Side-chain substitutions in a minibinder against a YdhG-like protein

The starting design is a 65-residue minibinder with three helices, and its target is a YdhG-like domain-containing protein. The third helix makes most of the contact, lying across the target's strands and neighbouring loops, while the other two touch the edges of the site. All structures and outcomes here are computed rather than measured, so real binding may differ.

Target sequence: MDKSKIQFKTIDDYIAPFPKNVRNILKELRLAIKETAPKVEETISYGIPTFDLNGRHLVHFAAYKNHIGFYPTQSGIQTFKNDLSSFKTSTGTIQFPLNKPIPFDLIKKIVKFRVKETESRKE

Starting binder: MSAEERYVAALKKEFDRLYEEAKKGKLSWRELKKIFEEKLKNAKGKAKDLLIDFLVVVDKEIQNQ

Predicted starting complex, target first:
Amino acid sequence: MDKSKIQFKTIDDYIAPFPKNVRNILKELRLAIKETAPKVEETISYGIPTFDLNGRHLVHFAAYKNHIGFYPTQSGIQTFKNDLSSFKTSTGTIQFPLNKPIPFDLIKKIVKFRVKETESRKE
Amino acid sequence: MSAEERYVAALKKEFDRLYEEAKKGKLSWRELKKIFEEKLKNAKGKAKDLLIDFLVVVDKEIQNQ
Repeated sequence: MDKSKIQFKTIDDYIAPFPKNVRNILKELRLAIKETAPKVEETISYGIPTFDLNGRHLVHFAAYKNHIGFYPTQSGIQTFKNDLSSFKTSTGTIQFPLNKPIPFDLIKKIVKFRVKETESRKE
Repeated sequence: MSAEERYVAALKKEFDRLYEEAKKGKLSWRELKKIFEEKLKNAKGKAKDLLIDFLVVVDKEIQNQ
């Protein structure tokens, strides 16, 4: 599926080549997710940091030239749409500009919602 | 193979083909996104999970522009 990329094996490997200011943001984001959802497993899917809960992708993130992409699924975005009104969003993606503060408190709320949603799912 | 499993397999095949066309410039990433967003509207179960995954991949490609 993702055939065009160098495959990172760990989130540490993904973070390592970024500039220091970006690396610090990514490390803080990783910690915020893990503290909020301590049962997640870290992995790389689609070439980007991924956090799995109960065998399902919970959230992803990635760094781009001018923003962080955060991927909490469609439901995460719809549920928090009012809180996200100042950020660029699409169906499954939120963009957090690197030149503005990253809203870690909001991110934790979204992750907590995704945990609750994921734990309630029947499969 | 169940009907869900057949549909999931068909989705993977369709996405892989269209993804390669988008890499070649024969289809835009935004067109590919619209195709799979439409399929997501009524998707359930494993198909929904897979379609969400496909849209992560497409959005990643768009954001790398």

Along the third helix, the binder's Asp49 pairs with target Arg56 and Arg121. Binder Asp53, Val56, Val57 and Lys60 gather around target Tyr46, and binder Asp59 and Gln63 add hydrogen bonds farther along. Each round makes a variant of the running best and ranks it against that design.

Round one is Ile52→Asn, on the third helix, where the isoleucine rests against target Thr73. The predicted call is that it greatly enhances binding. The asparagine keeps that contact and adds a hydrogen bond to the backbone of target Gln74, while binder Leu40 and Leu55 settle against target Gln74 and Thr91, respectively. A small polar side chain probably suits this spot because it can satisfy an exposed backbone group, which a hydrocarbon cannot. Asn52 is carried forward.

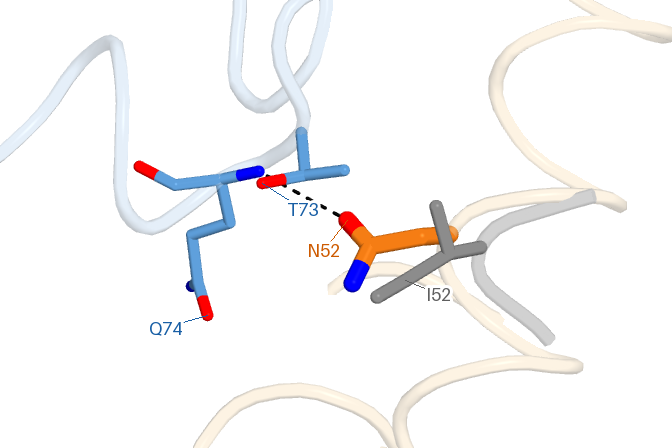
Ile52→Asn beside target Thr73 and Gln74, with the old side chain in gray, the new one in orange and target residues in blue. Throughout, dashed lines are the polar contacts of just the one model drawn; a bond that most other predictions lack is treated as absent in the text.

Round two is Gly45→Gln + Asp59→Ser. The glycine, in a loop, grazes target Arg121, and the aspartate hydrogen-bonds to target Ser90 and Thr93. With this pair, predicted binding suffers. The glutamine's backbone bonds to target Arg121, but the serine holds only the bond to Thr93. It may be too short to replace the aspartate, though either substitution could be responsible.

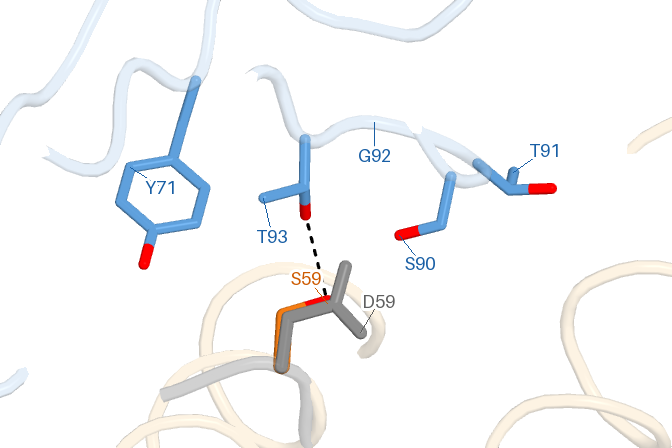
Asp59→Ser with target Tyr71 and the loop from Ser90 to Thr93.

Round three, Asp53→Ala, changes a third-helix residue that leans on target Tyr46 and hydrogen-bonds to it. This variant is expected to bind far less tightly than the running best. Alanine still touches the tyrosine but cannot make the bond, and binder Asp16 and Tyr19 lose their hold on target Lys3. A lone methyl group seems to offer too little to anchor this region.

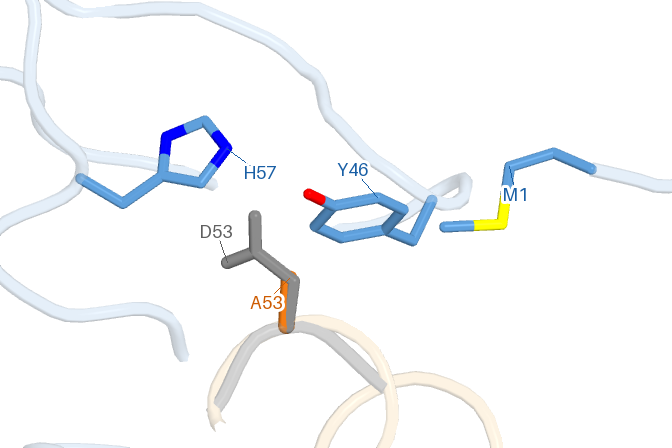
Asp53→Ala with target Met1, Tyr46 and His57.

In round four, Asp49→Glu lengthens the side chain that forms salt bridges with target Arg56 and Arg121. The prediction is reduced binding. Glutamate makes the same bridges, so the contacts do not explain the drop. One possibility is that the longer, more flexible chain costs more to hold in place.

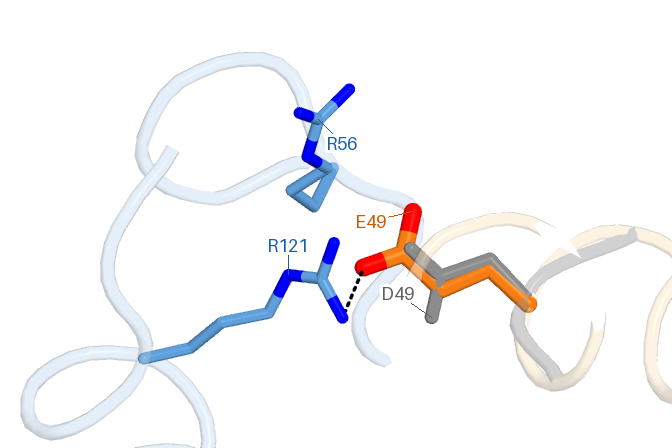
Asp49→Glu with target Arg56 and Arg121.

Round five tries Asp59→Thr, replacing the partner of target Ser90 and Thr93. Here, modelled binding suffers. Threonine lies against target Tyr71 and Thr93 without the aspartate's hydrogen bonds, and binder Asn52 loses its bond to the target backbone. Simple contact appears to be a poor trade for a carboxylate among these hydroxyl groups.

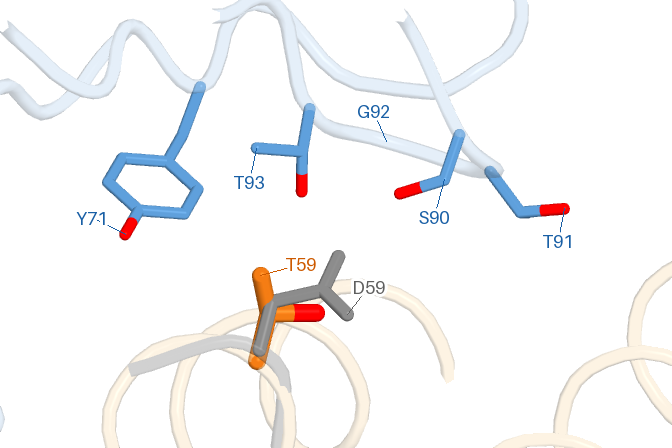
Asp59→Thr near target Tyr71, Ser90 and Thr93.

Round six, Asp49→Ala + Gln63→Arg, alters both ends of the third helix. The aspartate pairs with the target's arginines, while the glutamine touches target Tyr64 and His67 and hydrogen-bonds to His67 and Tyr71. The variant is predicted to bind less tightly than the running best. Alanine makes no lasting contact, and the new arginine keeps the glutamine's packing without its bonds. Binder Asp59 also switches from target Ser90 and Thr93 to Tyr71. Lost polar contacts at either end could account for the result.

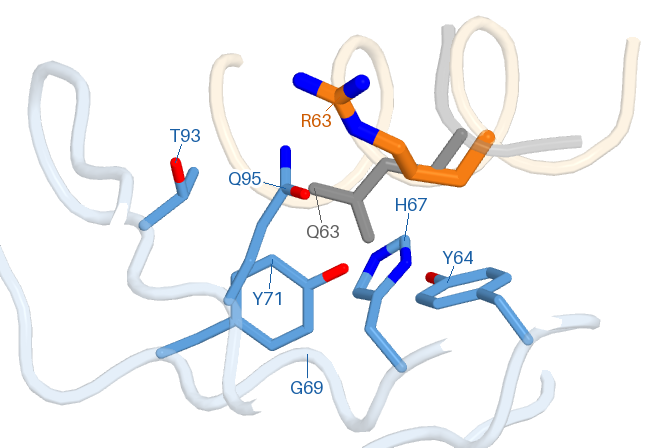
Gln63→Arg among target Tyr64, His67 and Tyr71.

Round seven is Asn52→Glu + Val56→Met. The asparagine bonds to the backbone of target Gln74, and the valine sits mid-helix against target His60 and Tyr71. The computed verdict is weaker binding. Glutamate preserves the backbone bond and methionine extends to target Tyr46 and Ile48, but binder Asp16 and Leu55 lose their contacts with target Lys3 and Thr91. The longer side chains may ease the surfaces apart elsewhere, although their effects cannot be separated.

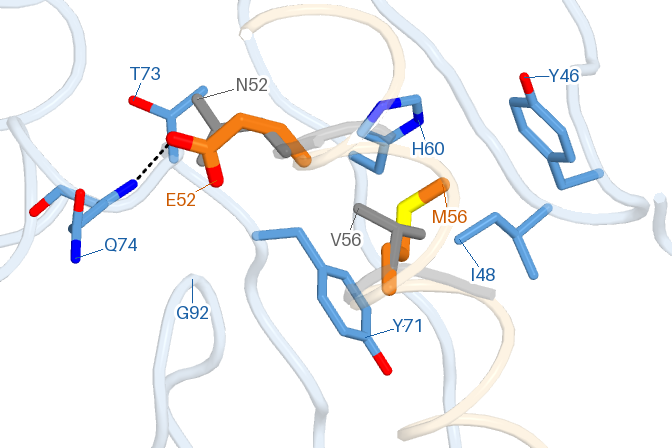
Asn52→Glu + Val56→Met with target Tyr46, Ile48, His60, Tyr71, Thr73 and Gln74.

Round eight, Val57→Tyr + Lys60→Trp, replaces third-helix residues that both touch target Tyr46, with the valine also meeting target Lys3. With these substitutions, predicted binding suffers badly. The new tyrosine reaches target Ser45, Ile48 and His60, and the tryptophan finds a patch including target Tyr14 and Tyr64. However, the whole binder shifts, giving up contacts with target Lys3 and Ser90. The rings together probably need more room than the original placement allows.

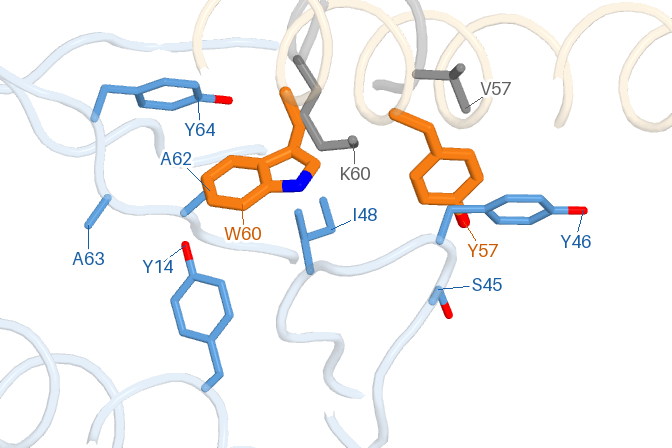
Val57→Tyr + Lys60→Trp with target Tyr14, Ser45, Tyr46, Ile48 and Tyr64.

Round nine is Lys48→Thr + Val56→Thr. The lysine, early in the third helix, only brushes target Gln74, while the valine rests on target His60 and Tyr71. This variant is expected to bind less tightly than the running best. Binder Thr48 has no stable partner, Thr56 keeps the valine's contacts, and Asp16 loses its salt bridge to target Lys3. Threonine is shaped like valine, so burying its hydroxyl without a partner is one plausible cost.

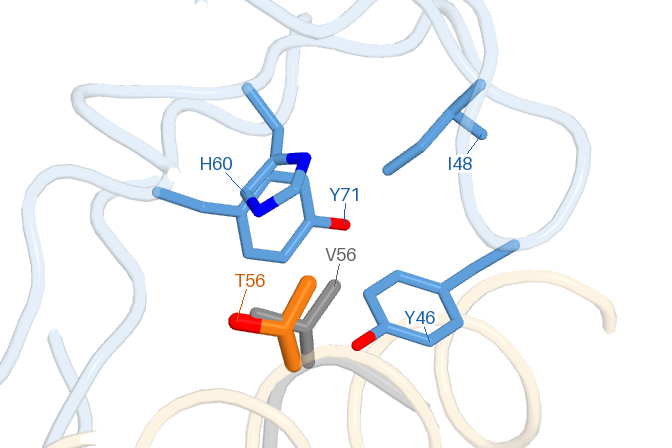
Val56→Thr with target Tyr46, Ile48, His60 and Tyr71.

Round ten is Leu40→Gln + Lys60→Arg. The leucine, on the second helix, touches target Gln74, and the lysine lies on target Tyr46. The predicted call is enhanced binding. Glutamine moves over to target Thr91, while arginine contacts target Lys3, Ser4 and Tyr46 and hydrogen-bonds to the backbones of Lys3 and Tyr46. Binder Asn52 loses its backbone bond, and binder Asp59 trades its bonds for one to target Tyr71. Arginine's broad hydrogen-bonding tip may explain the gain, but it is not tested alone. Both substitutions are carried forward.

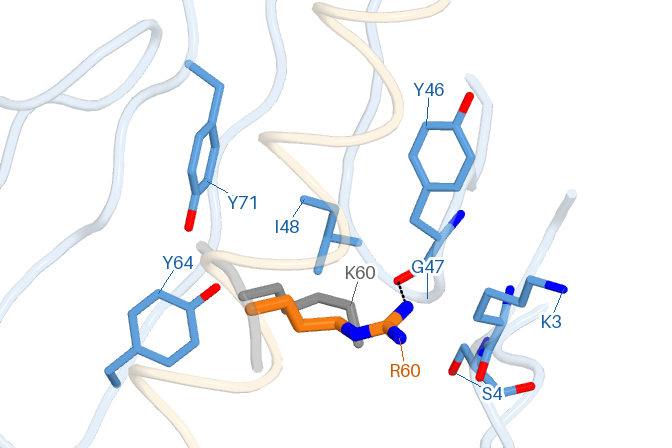
Lys60→Arg near target Lys3, Ser4, Tyr46 and Ile48.

In round eleven, Lys33→Gly removes a second-helix side chain that hydrogen-bonds to target Ser90. For this substitution, modelled binding is essentially unaffected. Glycine makes no steady contact, and binder Glu37 also loses its bond to target Thr91. These bonds probably contribute little, as is common where water can take their place. The running best keeps Lys33.

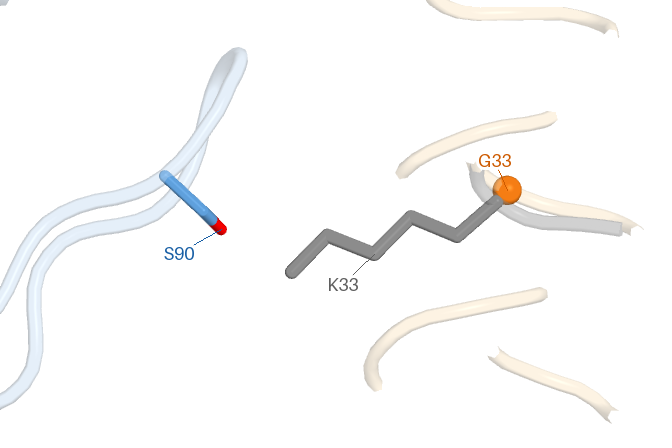
Lys33→Gly beside target Ser90.

Round twelve, Lys33→Tyr + Gln40→Leu, changes the second-helix residues touching target Ser90 and Thr91. The variant is predicted to bind more tightly than the running best. Tyrosine keeps the bond to target Ser90, lies against that residue and also bonds to the backbone of target Gly92. The restored leucine returns to target Gln74, and binder Asn52 regains its backbone bond there. A rigid ring on the loop, the recovered contacts or both may be responsible. Tyr33 and Leu40 join the running best.

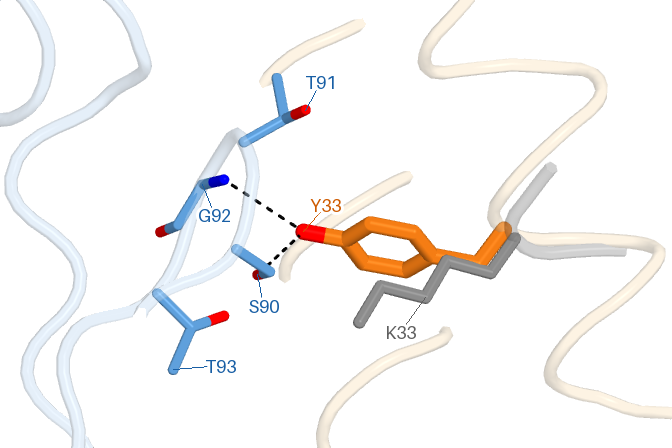
Lys33→Tyr along the target loop from Ser90 to Thr93.

Round thirteen is Tyr19→Ile + Asp59→Pro. The first-helix tyrosine rests on target Lys3, and the aspartate now bonds to target Tyr71 and touches Thr93. The prediction is sharply reduced binding. Isoleucine has no lasting contact, proline merely touches target Tyr71, and other contacts with target Met1 and Lys3 disappear. Proline lacks both the carboxylate and the backbone hydrogen that a helix relies on, so it is a likely contributor.

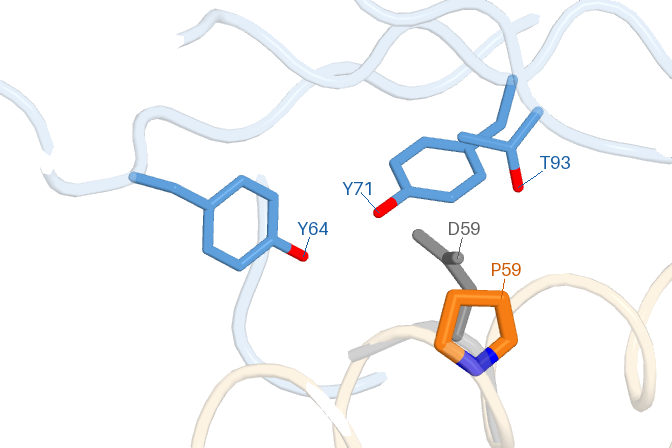
Asp59→Pro with target Tyr64, Tyr71 and Thr93.

Round fourteen is Glu37→Lys + Gln63→Ile. The second-helix glutamate hydrogen-bonds to target Thr91, and the glutamine to target His67. With this pair, computed binding suffers heavily. Both new residues touch the same neighbours without those bonds, and binder Tyr33 shifts toward target Thr91. Since the glutamate's bond vanishes harmlessly in round eleven, the lost glutamine or the reversed charge seems a likelier cause.

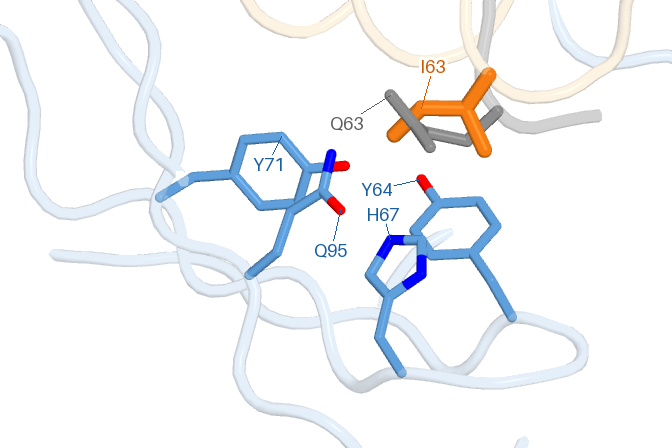
Gln63→Ile with target Tyr64, His67, Tyr71 and Gln95.

Round fifteen is Asp59→Phe + Arg60→Phe. The aspartate bonds to target Tyr71, while the arginine now lies across target Tyr46 and Ile48 and bonds to the Tyr46 backbone. This variant is expected to bind far less tightly than the running best. Binder Phe59 meets target Tyr71, Thr93 and Gln95, and binder Phe60 turns to target Tyr64. The hydrogen bonds go, along with contacts to target Met1 and Lys3. Despite its tyrosines, this patch appears to favor polar partners.

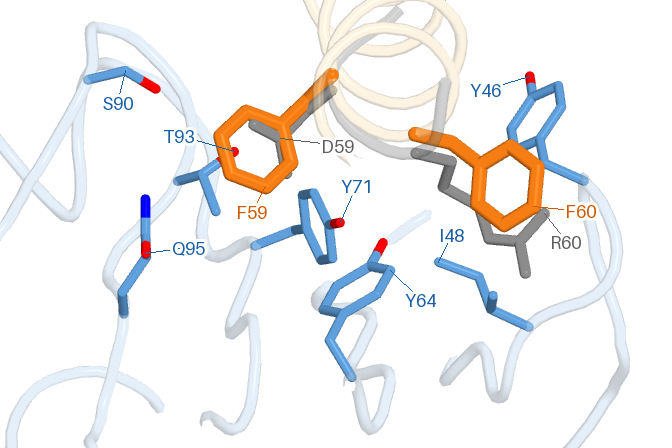
Asp59→Phe + Arg60→Phe with target Tyr46, Ile48, Tyr64, Tyr71, Thr93 and Gln95.

In round sixteen, Phe15→Tyr adds a hydroxyl to a first-helix ring that touches target Met1. The predicted call is no real change in binding. The tyrosine has no steady partner, and binder Asp16, Tyr19 and Val57 let go of target Lys3. The target's N-terminus may be too mobile to contribute much, which cautions against blaming other outcomes on it. Phe15 stays.

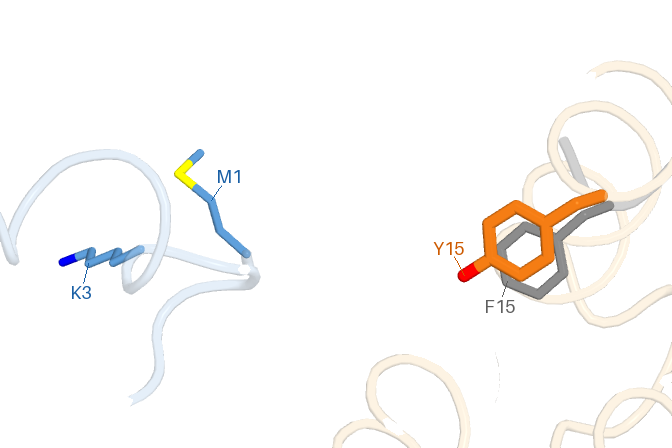
Phe15→Tyr near target Met1 and Lys3.

Round seventeen, Leu55→Tyr, changes a third-helix residue lying against target Thr91. Here, modelled binding suffers greatly. The tyrosine still touches that threonine, but binder Tyr33 loses its bond to target Gly92, and binder Asp53 leaves target Met1. The larger ring may crowd the loop, though these modest changes do not fully explain so large a drop.

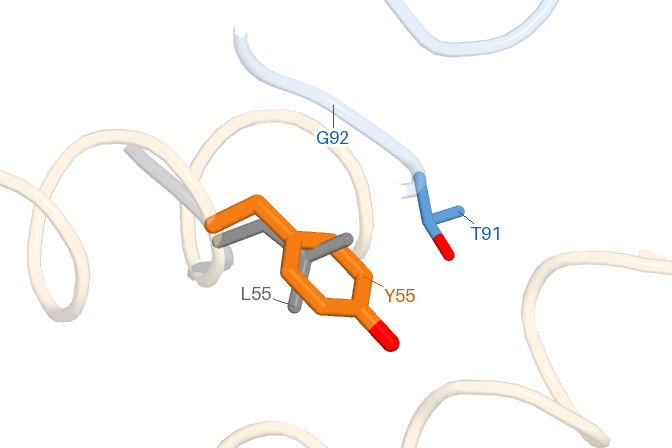
Leu55→Tyr beside target Thr91 and Gly92.

Round eighteen is Lys46→Ser + Asn52→Asp. The lysine, at the start of the third helix, skims target Arg121, and the asparagine engages target Thr73 and Gln74. The variant is predicted to bind about as tightly as the running best. Serine stays peripheral, while aspartate reproduces the asparagine's packing and backbone bond. Size and hydrogen bonding probably matter more than charge at that position. Neither substitution is kept.

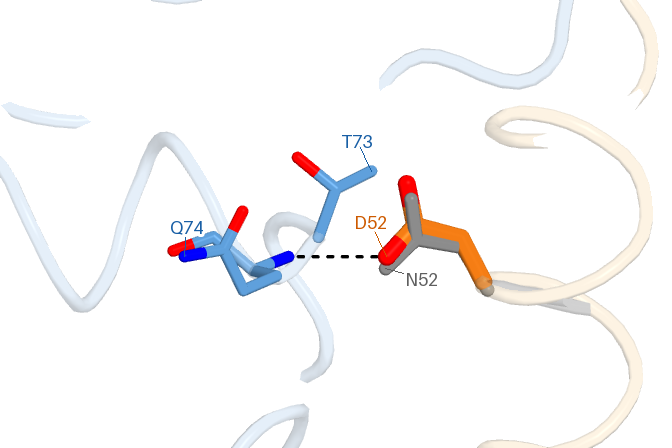
Asn52→Asp with target Thr73 and Gln74.

Round nineteen is Asp16→Tyr + Asp53→Trp. The first aspartate forms a salt bridge with target Lys3, and the second touches target Met1 and bonds to Tyr46. The computed verdict is roughly unchanged binding. The new tyrosine finds no stable contact, but tryptophan spreads over target Ser45, Tyr46, His57 and His60, and binder Tyr19 and Glu61 pick up hydrogen bonds to target Tyr46. These gains may repay the loss in a way alanine cannot. The running best stands.

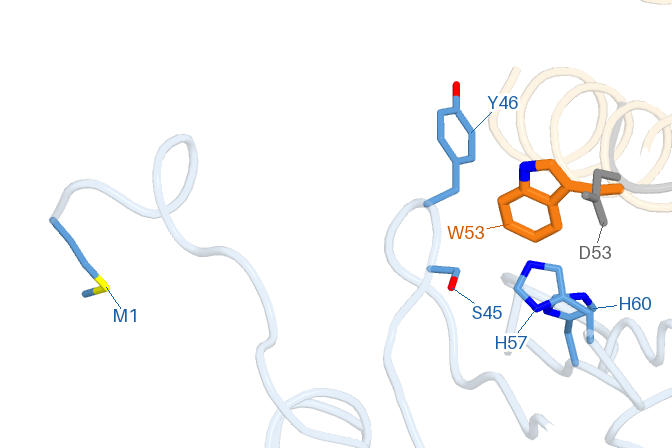
Asp53→Trp with target Met1, Ser45, Tyr46, His57 and His60.

The best design overall comes from round twelve. It differs from the start by Lys33→Tyr + Ile52→Asn + Lys60→Arg and is predicted to bind far better, with a confidently modelled interface.

Final binder: MSAEERYVAALKKEFDRLYEEAKKGKLSWRELYKIFEEKLKNAKGKAKDLLNDFLVVVDREIQNQ

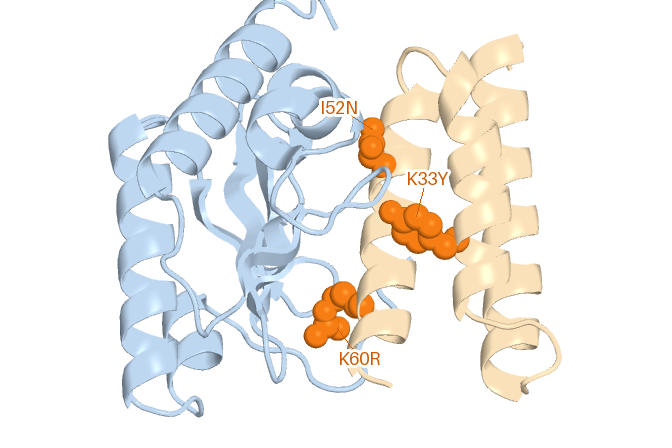
The final complex, with the target in pale blue, the binder in pale orange and the side chains that differ from the start as orange spheres.

Against this target, the predictions favor a third helix with well-placed polar groups around compact hydrophobic ones. The clearest gain is a short polar residue at binder position 52, asparagine or apparently aspartate, facing the backbone of target Gln74. Aspartate is preferred at binder position 49, opposite target Arg56 and Arg121, and at 59, near target Tyr71 and Thr93. Binder position 53 needs to engage target Tyr46 substantially, through aspartate's hydrogen bond or perhaps tryptophan's broad surface, and position 55 favors leucine over tyrosine. On the evidence of paired substitutions, the binder also does well with Val56 on the target's rings, Gln63 at target His67, and Arg60 and Tyr33 reaching the backbone of target loops.

The predictions argue against alanine at binder position 53, proline at 59, bulky rings at 57 and 60 together, and trading the hydrogen bonds at 59, 60 and 63 for packing alone. The edges at binder positions 15 and 33 look more forgiving. In the middle of the interface, a side chain that touches more of the target is not necessarily favored, especially if it unsettles the contacts around it.